Researcher: The target is a DNA-directed RNA polymerase specialized sigma subunit from Pseudonocardiaceae, possibly a single domain of it.

Target sequence: MSYTVDVSRADKVWHVHVVEIDRVTQARTLAEVPEMAIDLIYIMTGESDAALDVEVDLPETAAKHLAEARRLRRVESEARSAAATELREAAVELKRQGLSMRDLGDAIGVSHQRASQLTSGRT

Starting minibinder: MKYSEKFDELYAELIEEVEESGGLYSEVQGEAIDTVFEAAENRKRESDEEFQKHLYRLAKMVFEILKEQVEEKKQ

Predicted structure:
């Protein structure tokens, strides 16, 4: 069973509410929340290693900035992945045309060792 | 030391800290304390070290937070 863990800030600590059993505990840091929720669920139900859905209650303005930062990080990650794909395709094509790893590396701006890695591990 | 023994020692300290607080803690913190008291009453699984481990960890967190709040009021 998956449990909903509602987390909010109260009195300089995190208030941890497990909705399905309507029981609470506390944590000093967000990192401690999963462990504390698992302890609470075990004590109340006997279920070990329960699956958790942790929802942290943040101020709306902070939540908006965080959401935008996460979106921009995703765009950055996708762009880096796409650039890596294009670089590999270029390396593979130059290898097919018969360039040495030395010339291939120089042409695409990577070390000769890196050029070899790009053309050998294609998936 | 076994977790049952660790919990018994901690539980005594928790009771003392609740008295030291004078009952002056938030409703949310009071609910967390009550959860520990409820679990302690349900120790019919006393021979189960895994239960005692989870109970000790939960109670320790609640105790340390309460202790810090009591100490802050002395400032």
């Amino acid at each position: 069973m998956s449990y909903t863990v509602d987390v909010s800030r109260a009195d300089k600590v995190w208030h941890v509410h497990v909705v399905e059993i309507d029981r609470v505990t506390q944590a000093r840091t967000l990192a401690e929340v999963p462990e504390m929720a698992i302890d609470l669920i075990y004590i109340m139900t006997g279920e070990s290693d329960a699956a958790l859905d942790v929802e942290v209650d943040l101020p709306e303005t902070a939540a908006k900035h965080l959401a935008e930062a996460r979106r921009l990080r995703r765009v950055e990650s996708e762009a880096r992945s796409a650039a890596a794909t294009e670089l590999r395709e270029a390396a593979v094509e130059l290898k097919r045309q018969g360039l040495s790893m030395r010339d291939l590396g120089d042409a695409i701006g990577v070390s000769h060792q890196r050029a070899s890695q790009l053309t050998s591990g294609r998936t | 030391m076994k977790y049952s023994e660790k919990f018994d020692e901690l539980y005594a300290e928790l009771i003392e800290e609740v008295e030291e607080s004078g009952g002056l803690y938030s409703e949310v913190q009071g609910e967390a304390i009550d959860t520990v008291f409820e679990a302690a009453e349900n120790r019919k699984r006393e021979s189960d070290e895994e239960f005692q481990k989870h109970l000790y960890r939960l109670a320790k967190m609640v105790f340390e937070i309460l202790k810090e709040q009591v100490e802050e009021k002395k400032q």

Modeller: All structures and outcomes here are computed predictions for the binding interface, not measurements.

Researcher: The binder's Ala39, in helix 2, rests against the target's Ile43. What does Ala39→Ser do?

Modeller: It is expected to reduce affinity sharply, and no reliable binding pose emerges. A hydroxyl probably suits this hydrophobic contact poorly.

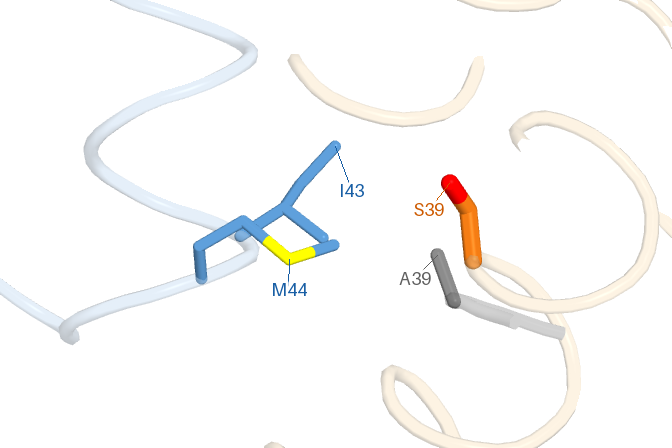
Ala39→Ser is overlaid on the earlier pose, with the old side chain gray, the new one orange and the target's Ile43 and Met44 blue. The close-ups each come from a single predicted structure, whose polar contacts are dashed; the text goes by what most predictions agree on, which may be fewer bonds.

Researcher: In the same helix, Ala32 lies against the target's Thr25 and Gln26. What about Ala32→Ser?

Modeller: A large drop in affinity is expected, again with an uncertain pose. The fit against this target strand may favor a small, nonpolar side chain.

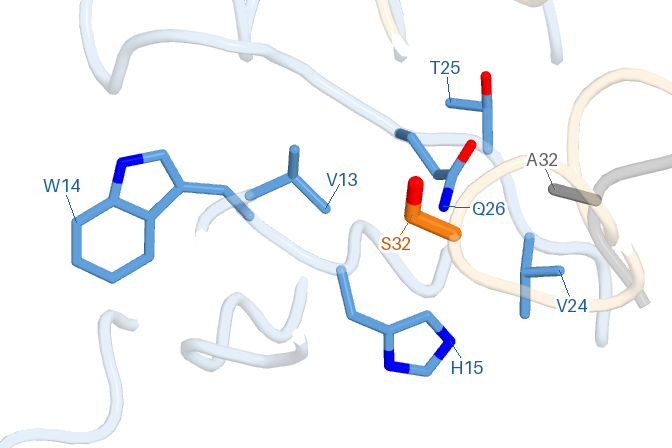
Ala32→Ser is overlaid on the earlier pose near the target's Val24, Thr25 and Gln26.

Researcher: And Ala32→Asn/Phe51→Leu? Besides that alanine, it replaces a helix 3 ring touching the target's Tyr42 and Ile43.

Modeller: The pair is expected to reduce affinity greatly and has no dependable pose. Asparagine may crowd the strand, while leucine offers less hydrophobic surface. Either could be responsible.

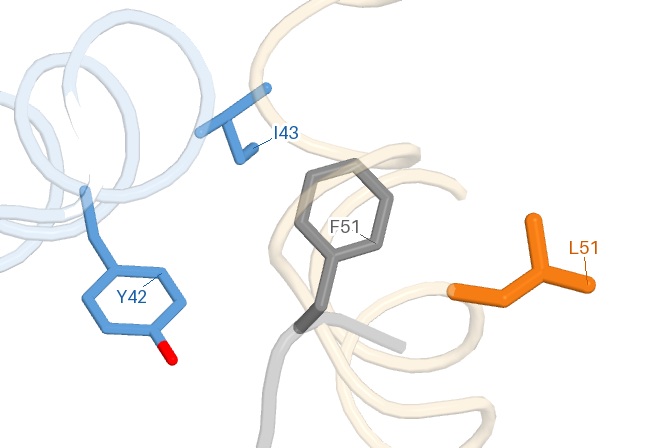
Phe51→Leu is overlaid on the earlier pose beside the target's Tyr42 and Ile43.

Researcher: In helix 3, His54 hydrogen-bonds to the target's Asp39 and touches Tyr42, while Arg57 forms a salt bridge with that aspartate. How does His54→Asn/Arg57→His fare?

Modeller: Expected affinity falls steeply. Asn54 meets the target's Tyr42 and Ile43, but His57 makes no lasting contact. Leaving the target's Asp39 without its polar partners probably accounts for the loss.

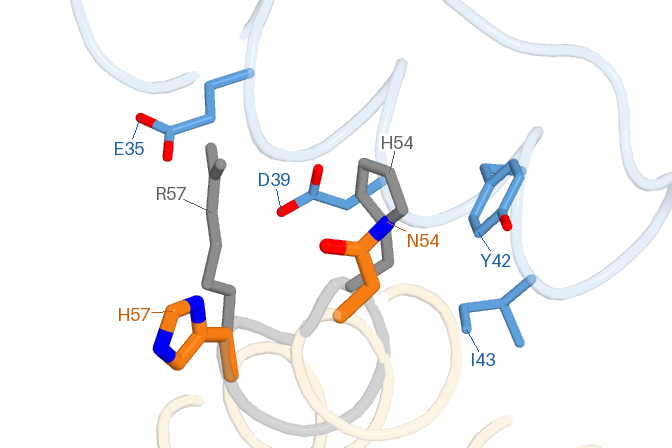
His54→Asn/Arg57→His is shown with the target's Glu35, Asp39, Tyr42 and Ile43.

Researcher: Ala39→Glu/Leu58→Met changes the alanine beside the target's Ile43 and a helix 3 leucine contacting the target's Thr25, Leu40 and Ile43. What happens?

Modeller: This variant is expected to reduce affinity severely, and its placement is uncertain. Burying a charge beside isoleucine is a plausible cause, though methionine may also fit badly.

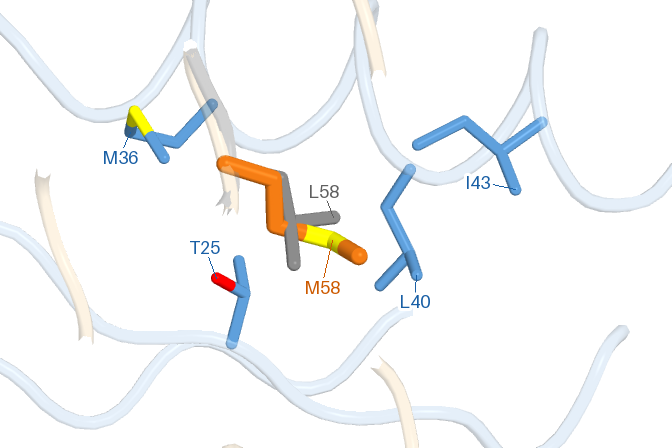
Leu58→Met is shown among the target's Thr25, Met36, Leu40 and Ile43.

Researcher: The binder's Glu38 and Glu64 form salt bridges with the target's Arg23 and Arg28, respectively. What of Glu38→Phe/Glu64→Arg?

Modeller: Affinity is expected to stay about the same, so the starting design stands. Phe38 lies against the target's Arg23 and Met44, while Arg64 puts a positive charge near the target's Arg28. The ring's packing may offset the less favorable charges.

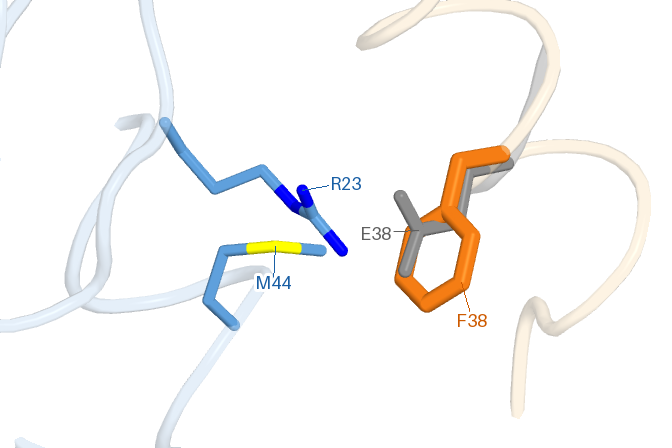
Glu38→Phe is shown with the target's Arg23 and Met44.

Researcher: Asp48, in the loop before helix 3, hydrogen-bonds to the target's Tyr42. How about Asp48→Ile?

Modeller: Expect affinity to be much reduced, with no trustworthy pose. Isoleucine cannot make that side-chain hydrogen bond, and it may also disturb the start of the helix.

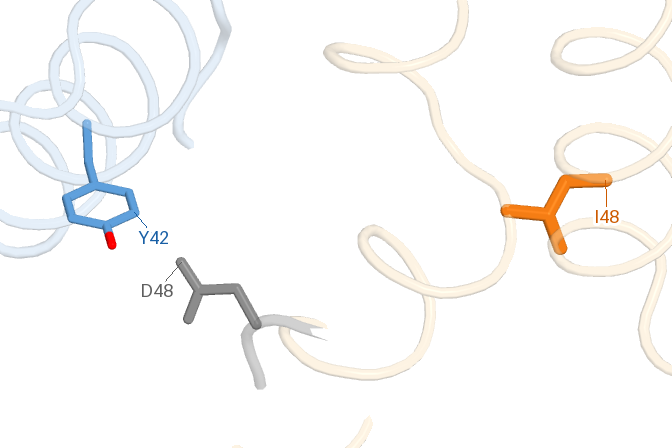
Asp48→Ile is overlaid on the earlier pose beside the target's Tyr42.

Researcher: In helix 2, Gln29 grazes the target's Gln26, and Glu38 pairs with the target's Arg23. What does Gln29→Glu/Glu38→Leu give?

Modeller: It is expected to reduce affinity. Glu29 remains marginal, and Leu38 touches the target's Met44 instead of Arg23. Losing the arginine contact may be the cost, though the mutations are not separated.

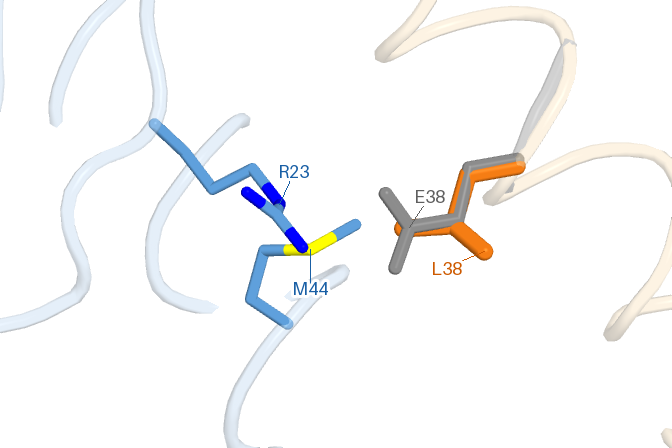
Glu38→Leu is shown near the target's Arg23 and Met44.

Researcher: And Glu38→Val alone, at that same salt bridge?

Modeller: Lower affinity is expected. Val38 touches the target's Arg23, and the binder's Asp34 takes over the salt bridge. A short, branched side chain apparently supplies neither glutamate's charge nor phenylalanine's broad surface.

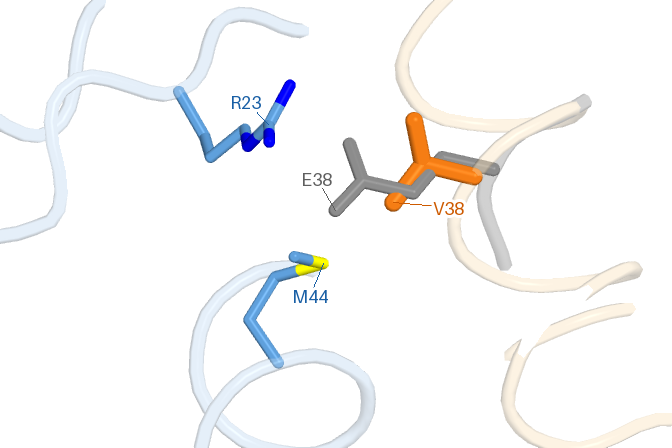
Glu38→Val is shown alongside the target's Arg23 and Met44.

Researcher: Ala32→Ser/Gln69→Glu alters the alanine against the target's Thr25 and Gln26, plus a helix 3 glutamine with no consistent contact. What is the prediction?

Modeller: A heavy loss of affinity is expected, and the pose is unresolved. Ser32 behaves that way alone, so this says little about Glu69.

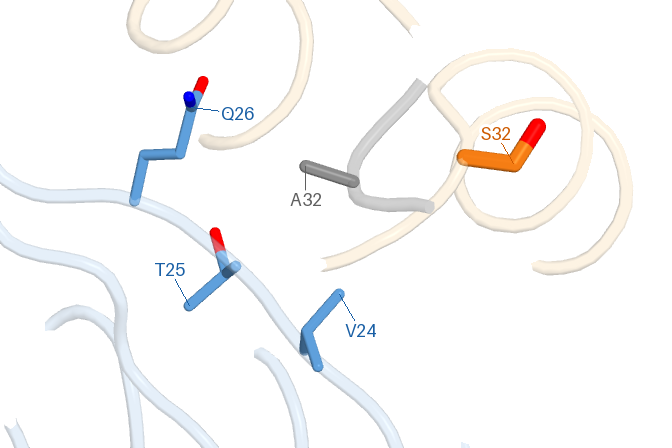
Ala32→Ser is overlaid on the earlier pose by the target's Val24, Thr25 and Gln26.

Researcher: Thr35, in helix 2, hydrogen-bonds to the backbone of the target's Val24. What about Thr35→Leu?

Modeller: This is expected to enhance affinity, and it becomes the best design so far. Leu35 reaches the target's Leu40, and the binder's Leu58 gains contact with the target's Asp39. Hydrophobic packing here seems worth more than the hydrogen bond.

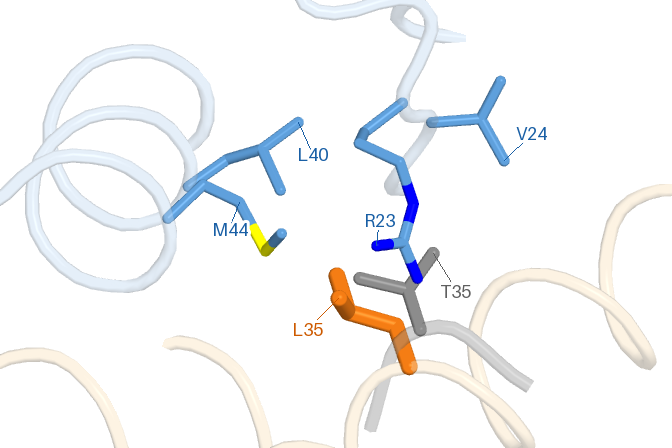
Thr35→Leu is shown among the target's Arg23, Val24, Leu40 and Met44.

Researcher: With Leu35 in place, consider Glu38→Ala/Gln69→Asn. The glutamate pairs with the target's Arg23, and the glutamine now brushes the target's Asp11.

Modeller: Expected affinity drops a long way. Neither new residue keeps a stable contact, and a salt bridge between the binder's Glu68 and the target's Arg28 disappears. Alanine is probably too short to engage the target's Arg23, though Asn69 could contribute.

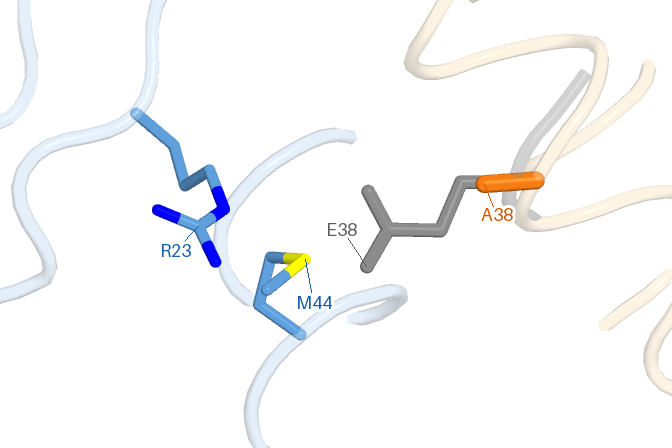
Glu38→Ala is shown with the target's Arg23 and Met44.

Researcher: In helix 3, Glu64 pairs with the target's Arg28, and Ile65 contacts the target's Val13, Gln26 and Arg28. How does Glu64→Met/Ile65→Leu do?

Modeller: It is expected to reduce affinity drastically, leaving no convincing pose. An earlier variant tolerates losing Glu64, so isoleucine's shape may matter more, but neither mutation is isolated.

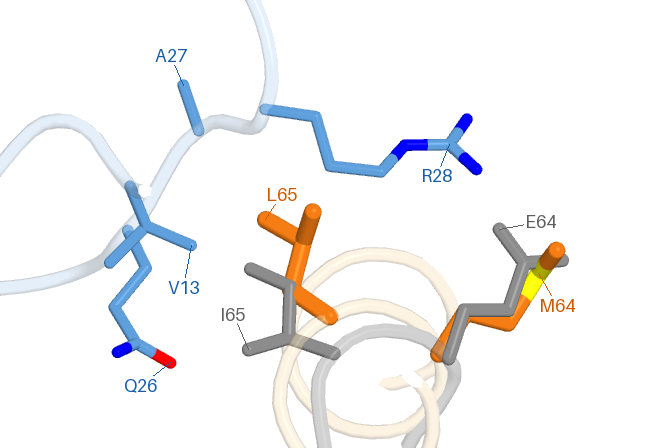
Glu64→Met/Ile65→Leu is overlaid on the earlier pose near the target's Val13, Gln26, Ala27 and Arg28.

Researcher: The binder's Gln29 now rests on the target's Gln26, and its Arg57 forms salt bridges with the target's Glu35 and Asp39. What of Gln29→His/Arg57→Asn?

Modeller: Much weaker binding is expected. His29 adds a hydrogen bond to the target's Gln26, but Asn57 only skims the target's Met36 and Asp39. As with His57, the acidic patch loses a long, positive partner, which is the likely cause.

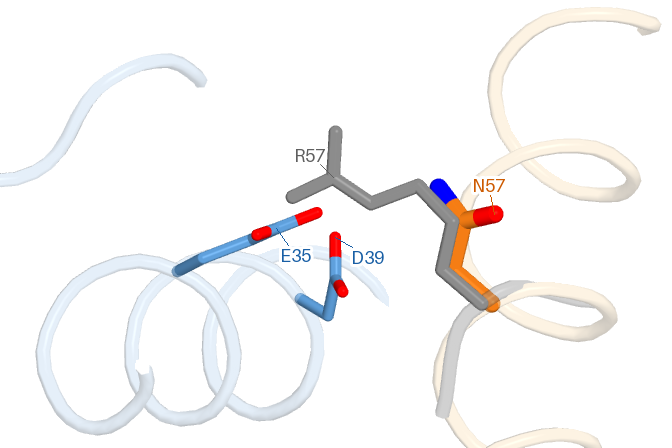
Arg57→Asn is shown with the target's Glu35 and Asp39.

Researcher: Val28, early in helix 2, touches the target's His15. What does Val28→Gln do?

Modeller: The mutation is expected to reduce affinity. Gln28 touches the same histidine, so the contacts offer no clear explanation.

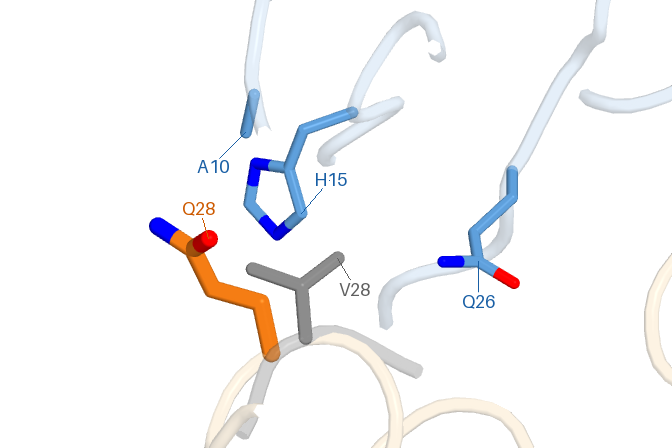
Val28→Gln is shown near the target's Ala10, His15 and Gln26.

Researcher: Glu31, in helix 2, lies against the target's Val24, while Val62, in helix 3, just reaches the target's Gln26. How about Glu31→Met/Val62→Ala?

Modeller: Enhanced affinity is expected, making this the best design so far. Both positions keep their contacts. The binder's Leu35 gains the target's Met44, and its Met61 gains the target's Gln26, although its Leu55 and Glu68 lose the target's Ile43 and Arg28, respectively. Methionine probably suits valine better than a charge does, but the smaller Ala62 may also help the helices settle.

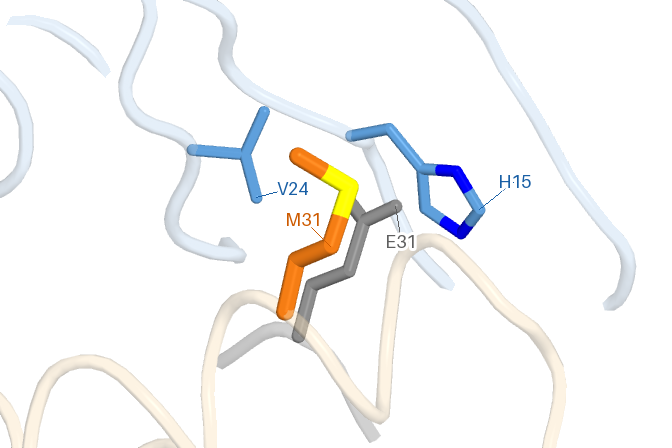
Glu31→Met is shown beside the target's His15 and Val24.

Researcher: On that design, Ala32 still meets the target's Thr25 and Gln26. What does Ala32→Ser do here?

Modeller: It is expected to reduce affinity substantially. Ser32 hydrogen-bonds to the target's Gln26, but neighboring contacts rearrange. The binder's Met31 gains the target's His15 and Gln26, while its Val28, Gln29 and Leu35 lose packing contacts. The hydroxyl seems to disturb how helix 2 sits.

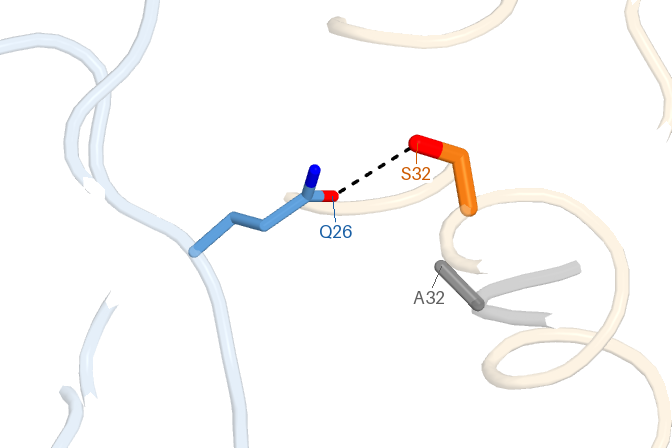
Ala32→Ser is shown by the target's Gln26, with the old binder overlaid on the new pose.

Researcher: Val28→Gln/His54→Arg replaces the valine on the target's His15 and the histidine contacting the target's Asp39, Tyr42 and Ile43. What is the outcome?

Modeller: The pair is expected to enhance affinity and is carried forward as the best design so far. Gln28 stays on the target's His15, and Arg54 turns the hydrogen bond to the target's Asp39 into a salt bridge. The binder's Gln29 now hydrogen-bonds to the target's Gln26, and its Leu35 reaches the target's Arg23 and Ile43, though its Arg57 and Leu58 lose some packing. Since Gln28 alone is unfavorable in an earlier design, Arg54 is the likelier contributor, but it is never isolated.

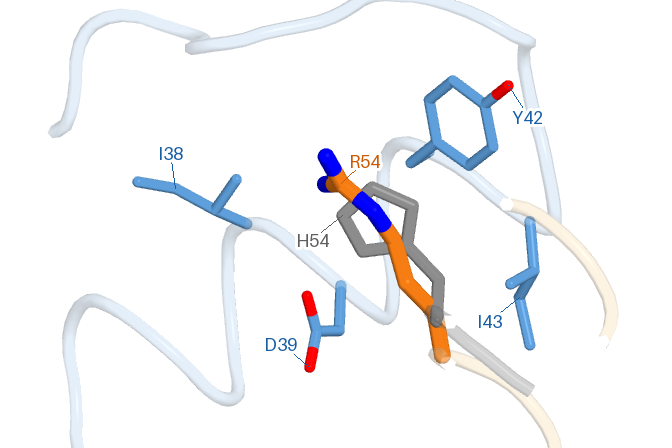
His54→Arg is shown with the target's Ile38, Asp39, Tyr42 and Ile43.

Researcher: The binder's Ala32 now touches the target's Val24 and Gln26, and its Leu58 touches the target's Thr25, Asp39 and Ile43. What about Ala32→Ser/Leu58→Phe?

Modeller: A large reduction in affinity is expected. Ser32 hydrogen-bonds to the target's Gln26, and Phe58 keeps only the target's Thr25 and Ile43. The binder's Leu35, Glu38 and Met61 lose contacts, and its Glu72 nears the like-charged Asp11 of the target. The ring may crowd the interface, but serine alone could explain the result.

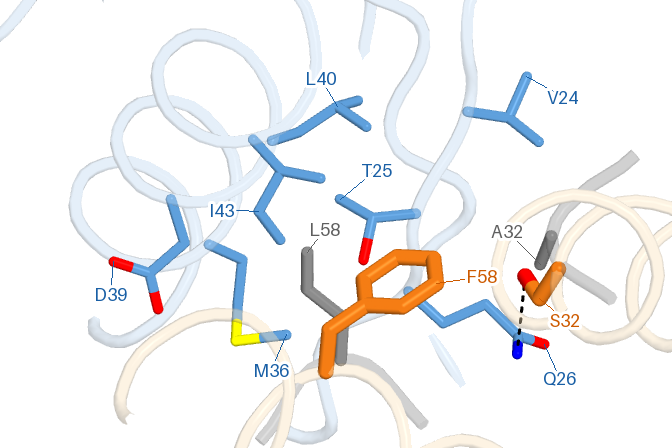
Ala32→Ser/Leu58→Phe is shown with the target's Val24, Thr25, Gln26, Asp39, Leu40 and Ile43.

Researcher: Which design is best overall?

Modeller: The one carrying Val28→Gln/Glu31→Met/Thr35→Leu/His54→Arg/Val62→Ala. It has a confidently modelled interface and is expected to bind far more strongly than the starting design.

Its sequence: MKYSEKFDELYAELIEEVEESGGLYSEQQGMAIDLVFEAAENRKRESDEEFQKRLYRLAKMAFEILKEQVEEKKQ

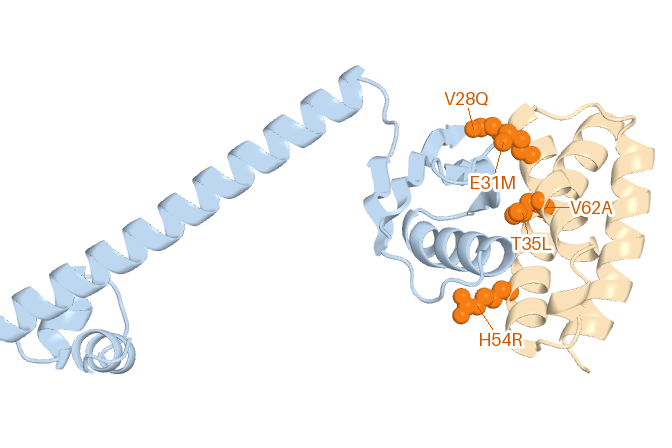
The final complex shows the target in pale blue, the binder in pale orange and the side chains that differ from the start as orange spheres.

Researcher: What does this target want from a binder?

Modeller: The predictions favor a hydrophobic center bordered by complementary charges. The binder's Leu35, Ala39, Phe51 and Leu58 gather around the target's Ile43, with Leu35 also covering the target's Leu40 and Met44. Along the target's strand from Val24 to Ala27, the binder's Met31, Ala32, Met61 and Ile65 supply nonpolar packing.

At the edges, the predictions favor arginines at binder positions 54 and 57, facing the target's acidic Glu35 and Asp39, and Asp48 for its hydrogen bond to the target's Tyr42. Binder position 38 suits glutamate, or possibly a broad ring, against the target's Arg23.

They disfavor polar replacements for the binder's Ala32 and Ala39, even when serine at 32 gains a hydrogen bond, and small or aliphatic side chains at 38. Variants that lose Arg57 or reshape Phe51, Leu58 or Ile65 also fare poorly, though that evidence comes only from paired mutations.